# Design review: a minibinder for S-adenosylmethionine decarboxylase

Target, S-adenosylmethionine decarboxylase from Pseudomonadota: MIGRHLILEHWGGNLDPETLAEAMEAAAVAAGATVLSRHFHPFEGGGVTGVLMLAESHVTVHTWPEHGYAALDLFMCGDAPVEAAADHLDAALAPARTSRQIVPRGVPA

Starting binder, 81 residues: SEYERLMIQAAEALLNGERERADRLVEEAFNRAGAEEESELMQGLASGLMELVRAGNQDLAKELFEIFVRHMMAWRKRMAQ

The site is a β-sheet face where hydrophobic target residues (L36, F43, V51, M53, F75) lie among histidines and threonines. The binder covers it with helix 3, through M42, Q43, A46, L49, M50 and V53, and helix 4, through F65, E66, V69, M72, M73 and R76.

All structures and binding changes here are computational predictions, not experimental observations. Each variant edits the parent sequence, meaning the best binder so far.

## Variant 1: Q58A and E66D

Q58A with E66D leaves predicted binding about the same, and the parent sequence stays. In helix 4, binder Q58 grazes target L36 and S37, while E66 hydrogen-bonds to target H41. Neither shorter replacement holds a contact, so these interactions seem dispensable, although new contacts elsewhere may compensate.

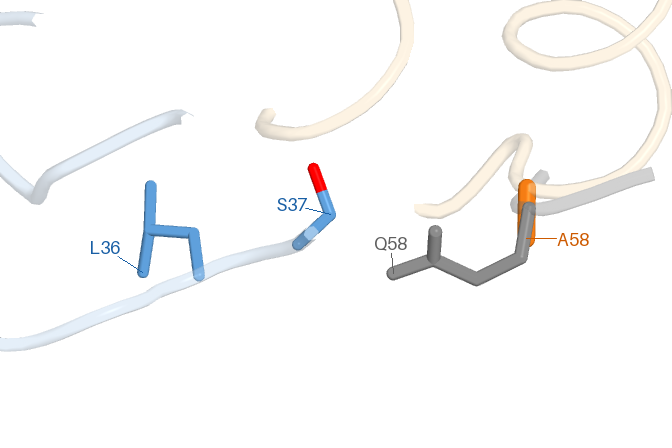
Q58A beside target L36 and S37, with the old side chain gray, the new one orange and target residues blue. In every panel, a dashed line is a polar contact in that particular model; the discussion ignores those that don't recur across predictions.

## Variant 2: F65N and M72S

F65N with M72S brings a large predicted loss. In the parent sequence, binder F65 lies against target H39, F40, H41, T49 and V51, and binder M72 against target T49 and H62. The variant cannot be placed reliably, plausibly because small polar side chains leave this surface uncovered.

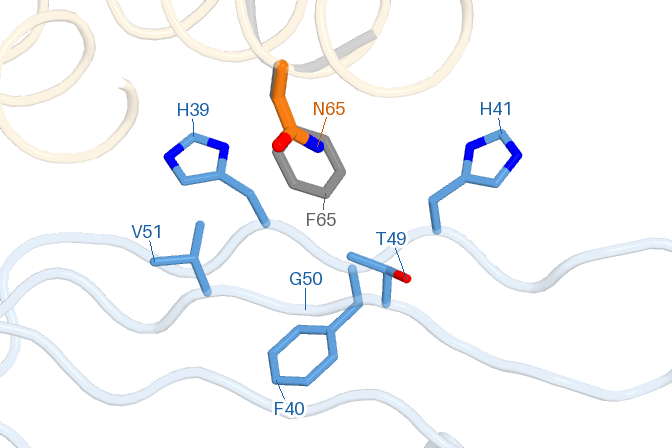
F65N overlaid on the parent sequence's pose, near target H39, F40, H41, T49 and V51.

## Variant 3: A46Q and F65T

With A46Q and F65T, predicted binding is far weaker. Binder A46 sits against target M53 and H58, where glutamine may be too bulky, while threonine lacks the broad ring of binder F65. The model finds no dependable arrangement, and either edit could be responsible.

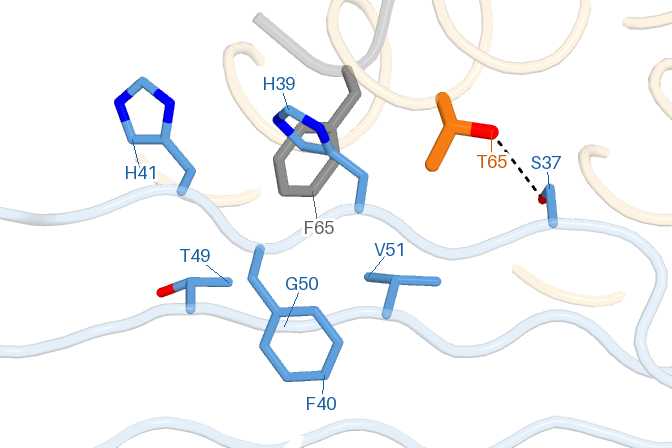
F65T with target S37, H39, F40, H41, T49 and V51.

## Variant 4: V53H and F65I

V53H with F65I is far less likely to bind, by the model. Histidine puts a polar ring where binder V53 meets the hydrophobic target L36. Isoleucine keeps binder position 65 nonpolar but gives up its flat face. Shape may therefore matter, though the pose is uncertain and neither edit is isolated.

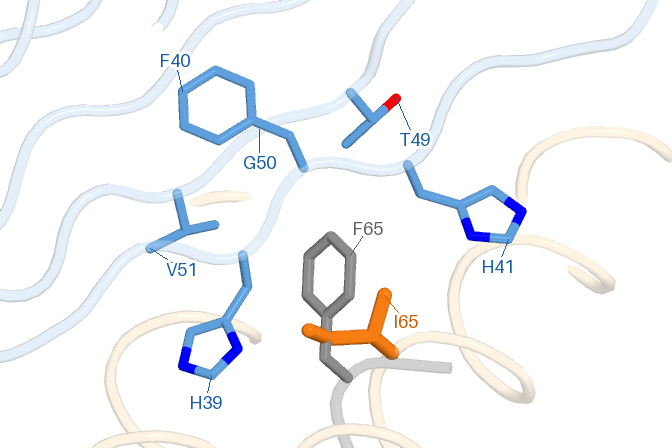
F65I among target H39, F40, H41, T49 and V51.

## Variant 5: Q43D and M72L

Q43D with M72L gives a predicted gain, and both edits enter the parent sequence. Binder position 43 stays against target F75 but trades a hydrogen bond to target R105 for one to H58, a reasonable partner for a carboxylate. Binder L72 only brushes target T49, whereas methionine contacts both T49 and H62. Leucine could instead help by being less flexible, but the credit cannot be divided.

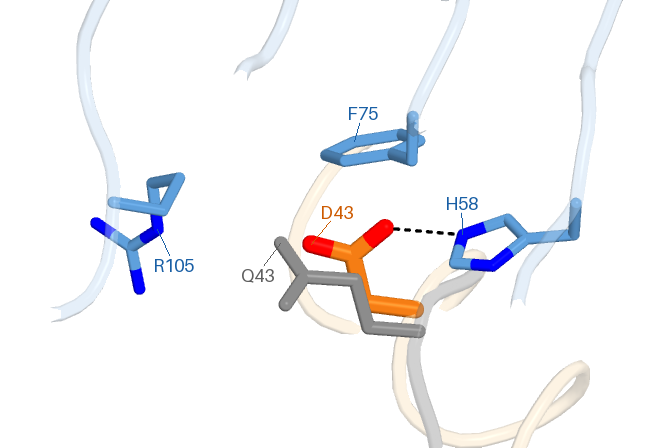
Q43D with target H58, F75 and R105.

## Variant 6: E38A and F65N

The predicted effect of E38A with F65N is strongly negative. Alanine shortens binder E38, which rests on target H62, and asparagine removes the ring covering target H39, F40 and H41. No reliable pose emerges, as with the earlier replacements of binder F65.

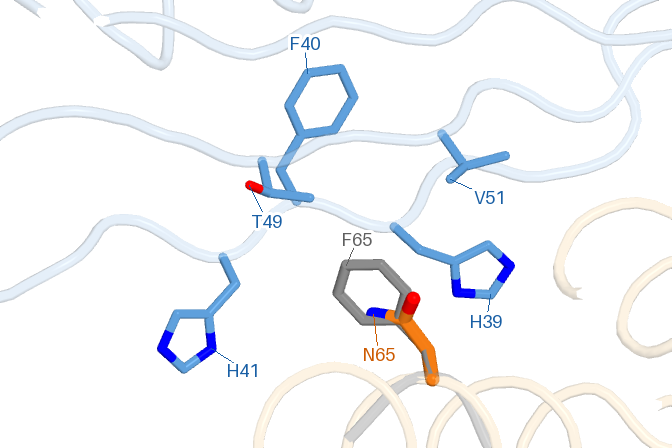
F65N superimposed on the parent sequence's pose, beside target H39, F40, H41, T49 and V51.

## Variant 7: M42L and D43Q

M42L with D43Q makes predicted binding stronger, and this becomes the parent sequence. Binder L42 keeps methionine's contacts with target T49, T60 and H62. The restored binder Q43 stays on target F75 without bonding to target H58, so that bond appears unnecessary. Binder R76 also switches its hydrogen bond from target H62 to T49. Leucine may fit the sheet better, but its unchanged contacts do not explain the gain.

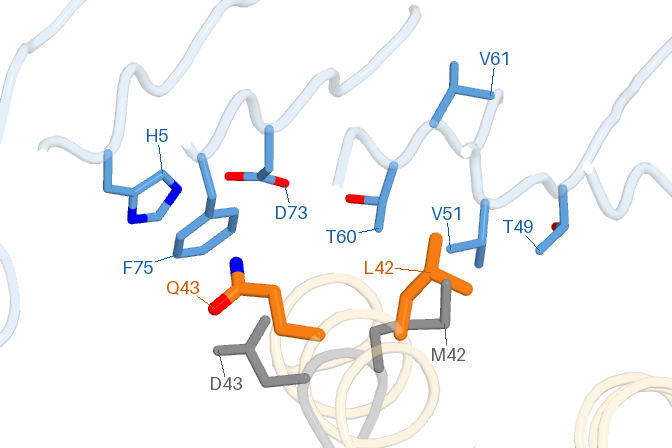
M42L and D43Q with target T49, V51, T60, D73 and F75.

## Variant 8: I8V and E38M

I8V with E38M has a neutral predicted effect and is not kept. Binder position 8, in helix 1, has no lasting target contact with either side chain. Binder M38 retains target H62 and also reaches W64, while binder R76 loses its bond to target T49. These changes may offset each other.

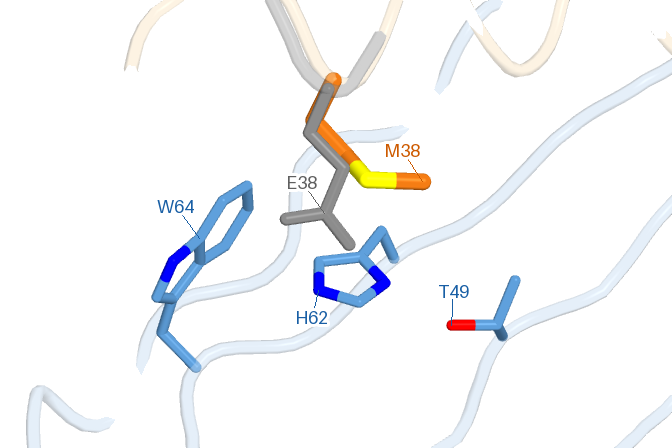
E38M near target T49, H62 and W64.

## Variant 9: L45E and Q58S

L45E with Q58S produces a large predicted loss. Both original binder residues make only light contact, L45 with target V51 and Q58 with target L36 and S37. The variant has no trustworthy pose, but since variant 1 tolerates a shorter residue at 58, a charge beside the hydrophobic target V51 is the likelier cause.

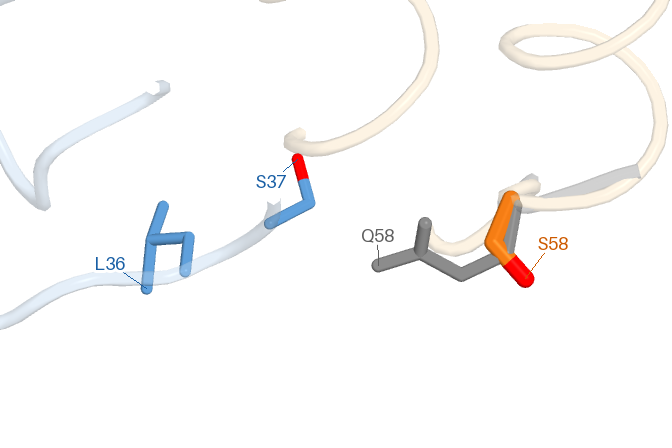
Q58S laid onto the parent sequence's pose, near target L36 and S37.

## Variant 10: L42M and Q58L

Predicted binding is weaker with L42M and Q58L. Binder M42 keeps target T49 and T60 but loses H62, and binder L58 skims only target S37. Together with variant 7, this suggests a preference for leucine at 42, though neither comparison tests it alone.

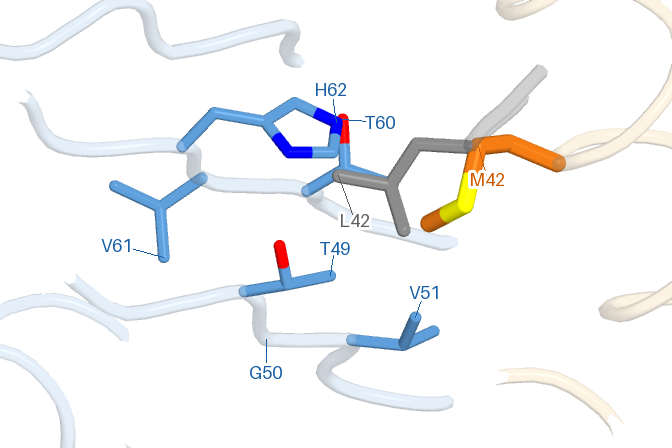
L42M with target T49, V51, T60 and H62.

## Variant 11: F68Y and M73P

F68Y with M73P is more likely to bind, by the model, and both edits join the parent sequence. Binder Y68 lightly touches target T49, where phenylalanine has no stable contact, and binder P73 keeps methionine's contact with target F43.

Nearby, binder F65 regains target T49 and binder V69 regains target F43, while binder L72 and R76 lose contacts. Proline tends to bend helices, so helix 4 may settle differently on the sheet, but the tyrosine could equally contribute.

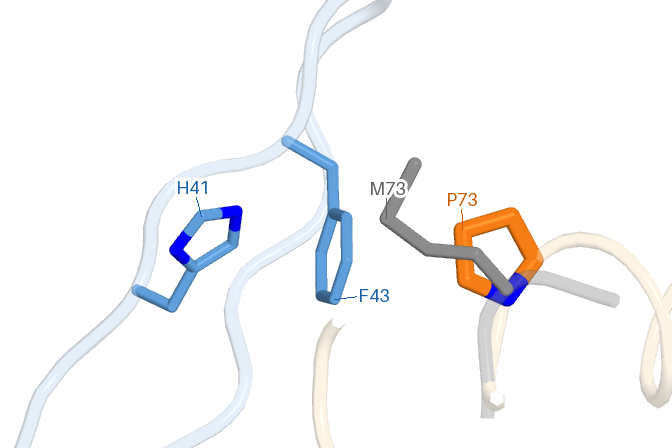
M73P beside target H41 and F43.

## Variant 12: Q58L and M79Q

Q58L with M79Q yields no clear predicted change, so the parent sequence stands. Binder L58 again skims target S37, and binder position 79 makes no persistent contact before or after. Leucine thus seems tolerated at 58, which points further to L42M as the liability in variant 10.

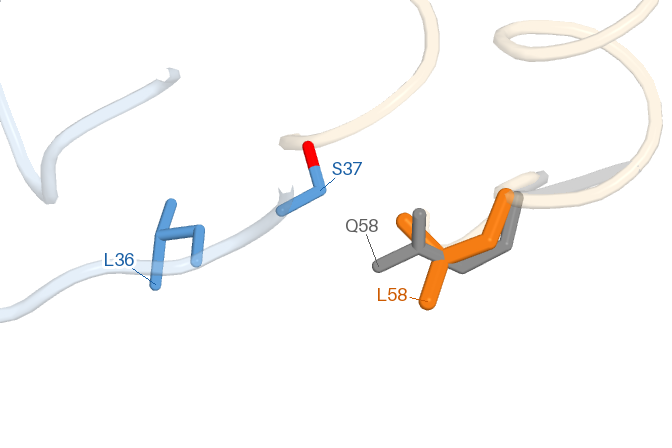
Q58L near target L36 and S37.

## Variant 13: E38A and L49E

E38A with L49E makes predicted binding much weaker. Binder A38 still touches target H62. Binder L49 lies on target H39, V51 and M53, whereas glutamate hydrogen-bonds to H39, keeps V51 and loses M53. Binder V53 also leaves target L36. The new bond probably cannot repay the cost of burying a charge on this largely nonpolar patch.

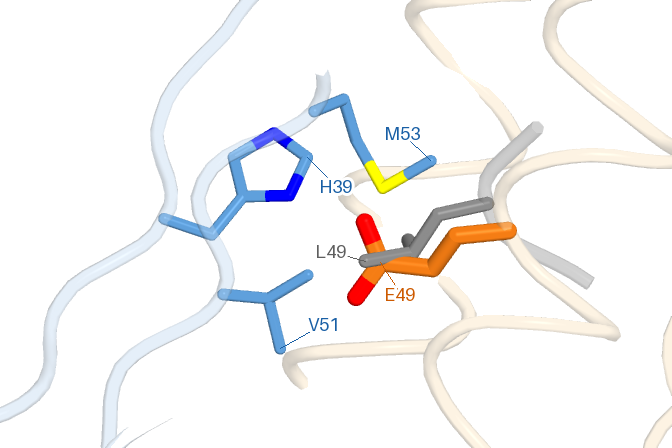
L49E with target H39, V51 and M53.

## Variant 14: S39D and V69D

For S39D with V69D, the predicted effect is strongly negative. Binder S39 hydrogen-bonds to target D73, which would likely repel an aspartate. Binder V69 rests on target H41 and F43, where a charge would replace nonpolar packing. Either could explain the loss, and the model cannot confidently position the variant.

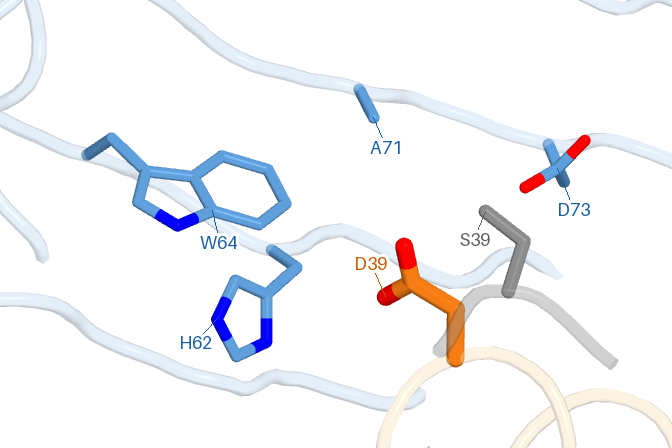
S39D near target H62, W64, A71 and D73.

## Variant 15: A46M and F65V

A46M with F65V is much less likely to bind, by the model. Methionine may crowd target H58, which binder A46 touches, and valine probably cannot span target H39, F40, H41 and T49 as binder F65 does. Without a reliable pose, both explanations remain tentative.

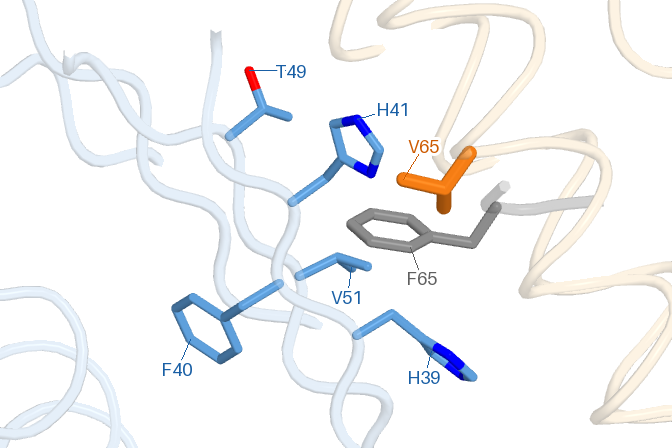
F65V among target H39, F40, H41, T49 and V51.

## Variant 16: E38A and Q43N

E38A with Q43N results in a predicted loss. Binder A38 retains target H62. Binder N43 leaves target F75, instead touching target D73 and hydrogen-bonding to target H58 and T60. Reaching the aromatic ring may matter more than these bonds, although E38A could contribute. Variant 13 shares E38A and fares much worse, which further implicates L49E there.

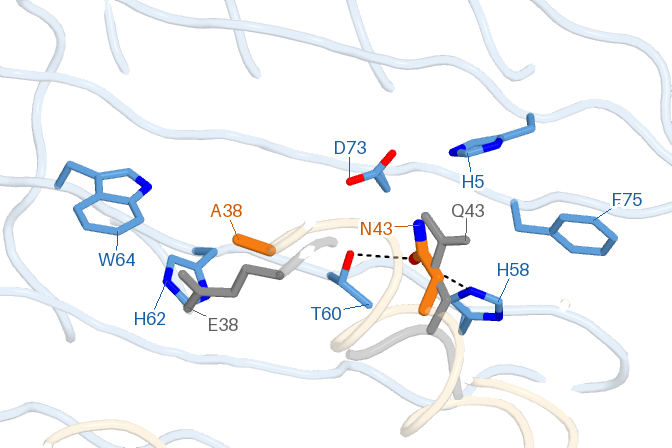
Q43N and E38A with target H58, T60, H62, D73 and F75.

## The resulting design

Variant 11 is the best overall. It carries M42L, F68Y, M72L and M73P, has a confidently modelled interface, and shows a large predicted gain over the start.

Final sequence: SEYERLMIQAAEALLNGERERADRLVEEAFNRAGAEEESELLQGLASGLMELVRAGNQDLAKELFEIYVRHLPAWRKRMAQ

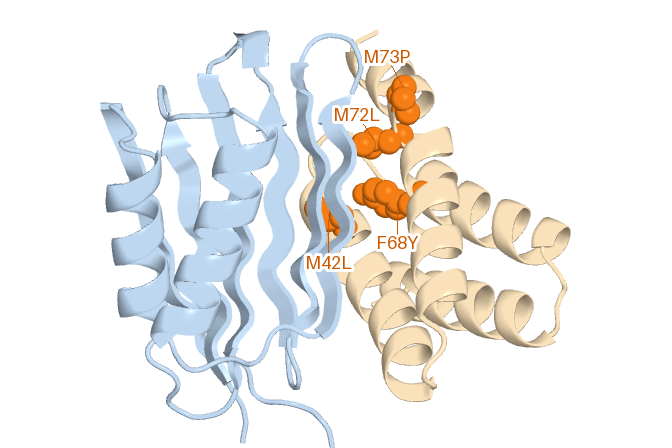
The final complex, with the target pale blue, the binder pale orange and side chains that differ from the start as orange spheres.

## What this target wants from a binder

The predictions favor hydrophobic coverage of the sheet by both helices. On binder helix 4, they favor phenylalanine at 65, over target H39, F40, H41 and T49. Every variant replacing it suffers a large predicted loss, although each also carries a second edit. Binder V69, L72 and P73 gather around target F43, with proline supported only in combination with binder Y68.

On binder helix 3, the favored residues are leucine at 42, against target T49, V51 and T60, and leucine at 49, against target H39, V51 and M53. Binder M50 and V53 extend this nonpolar surface, and position 46 probably needs to stay small. The best design's polar residues include binder S39, bonding to target D73, binder Q43, reaching target F75, and binder R76, bonding to the backbone of target T63. Binder positions 8, 58, 66 and 79 appear more tolerant.

The predictions argue against acidic residues at binder positions 39, 45, 49 and 69, added bulk at 46, and removing the ring at 65, all on the evidence of paired edits. They also disfavor gaining a hydrogen bond at the expense of hydrophobic packing at 43 or 49.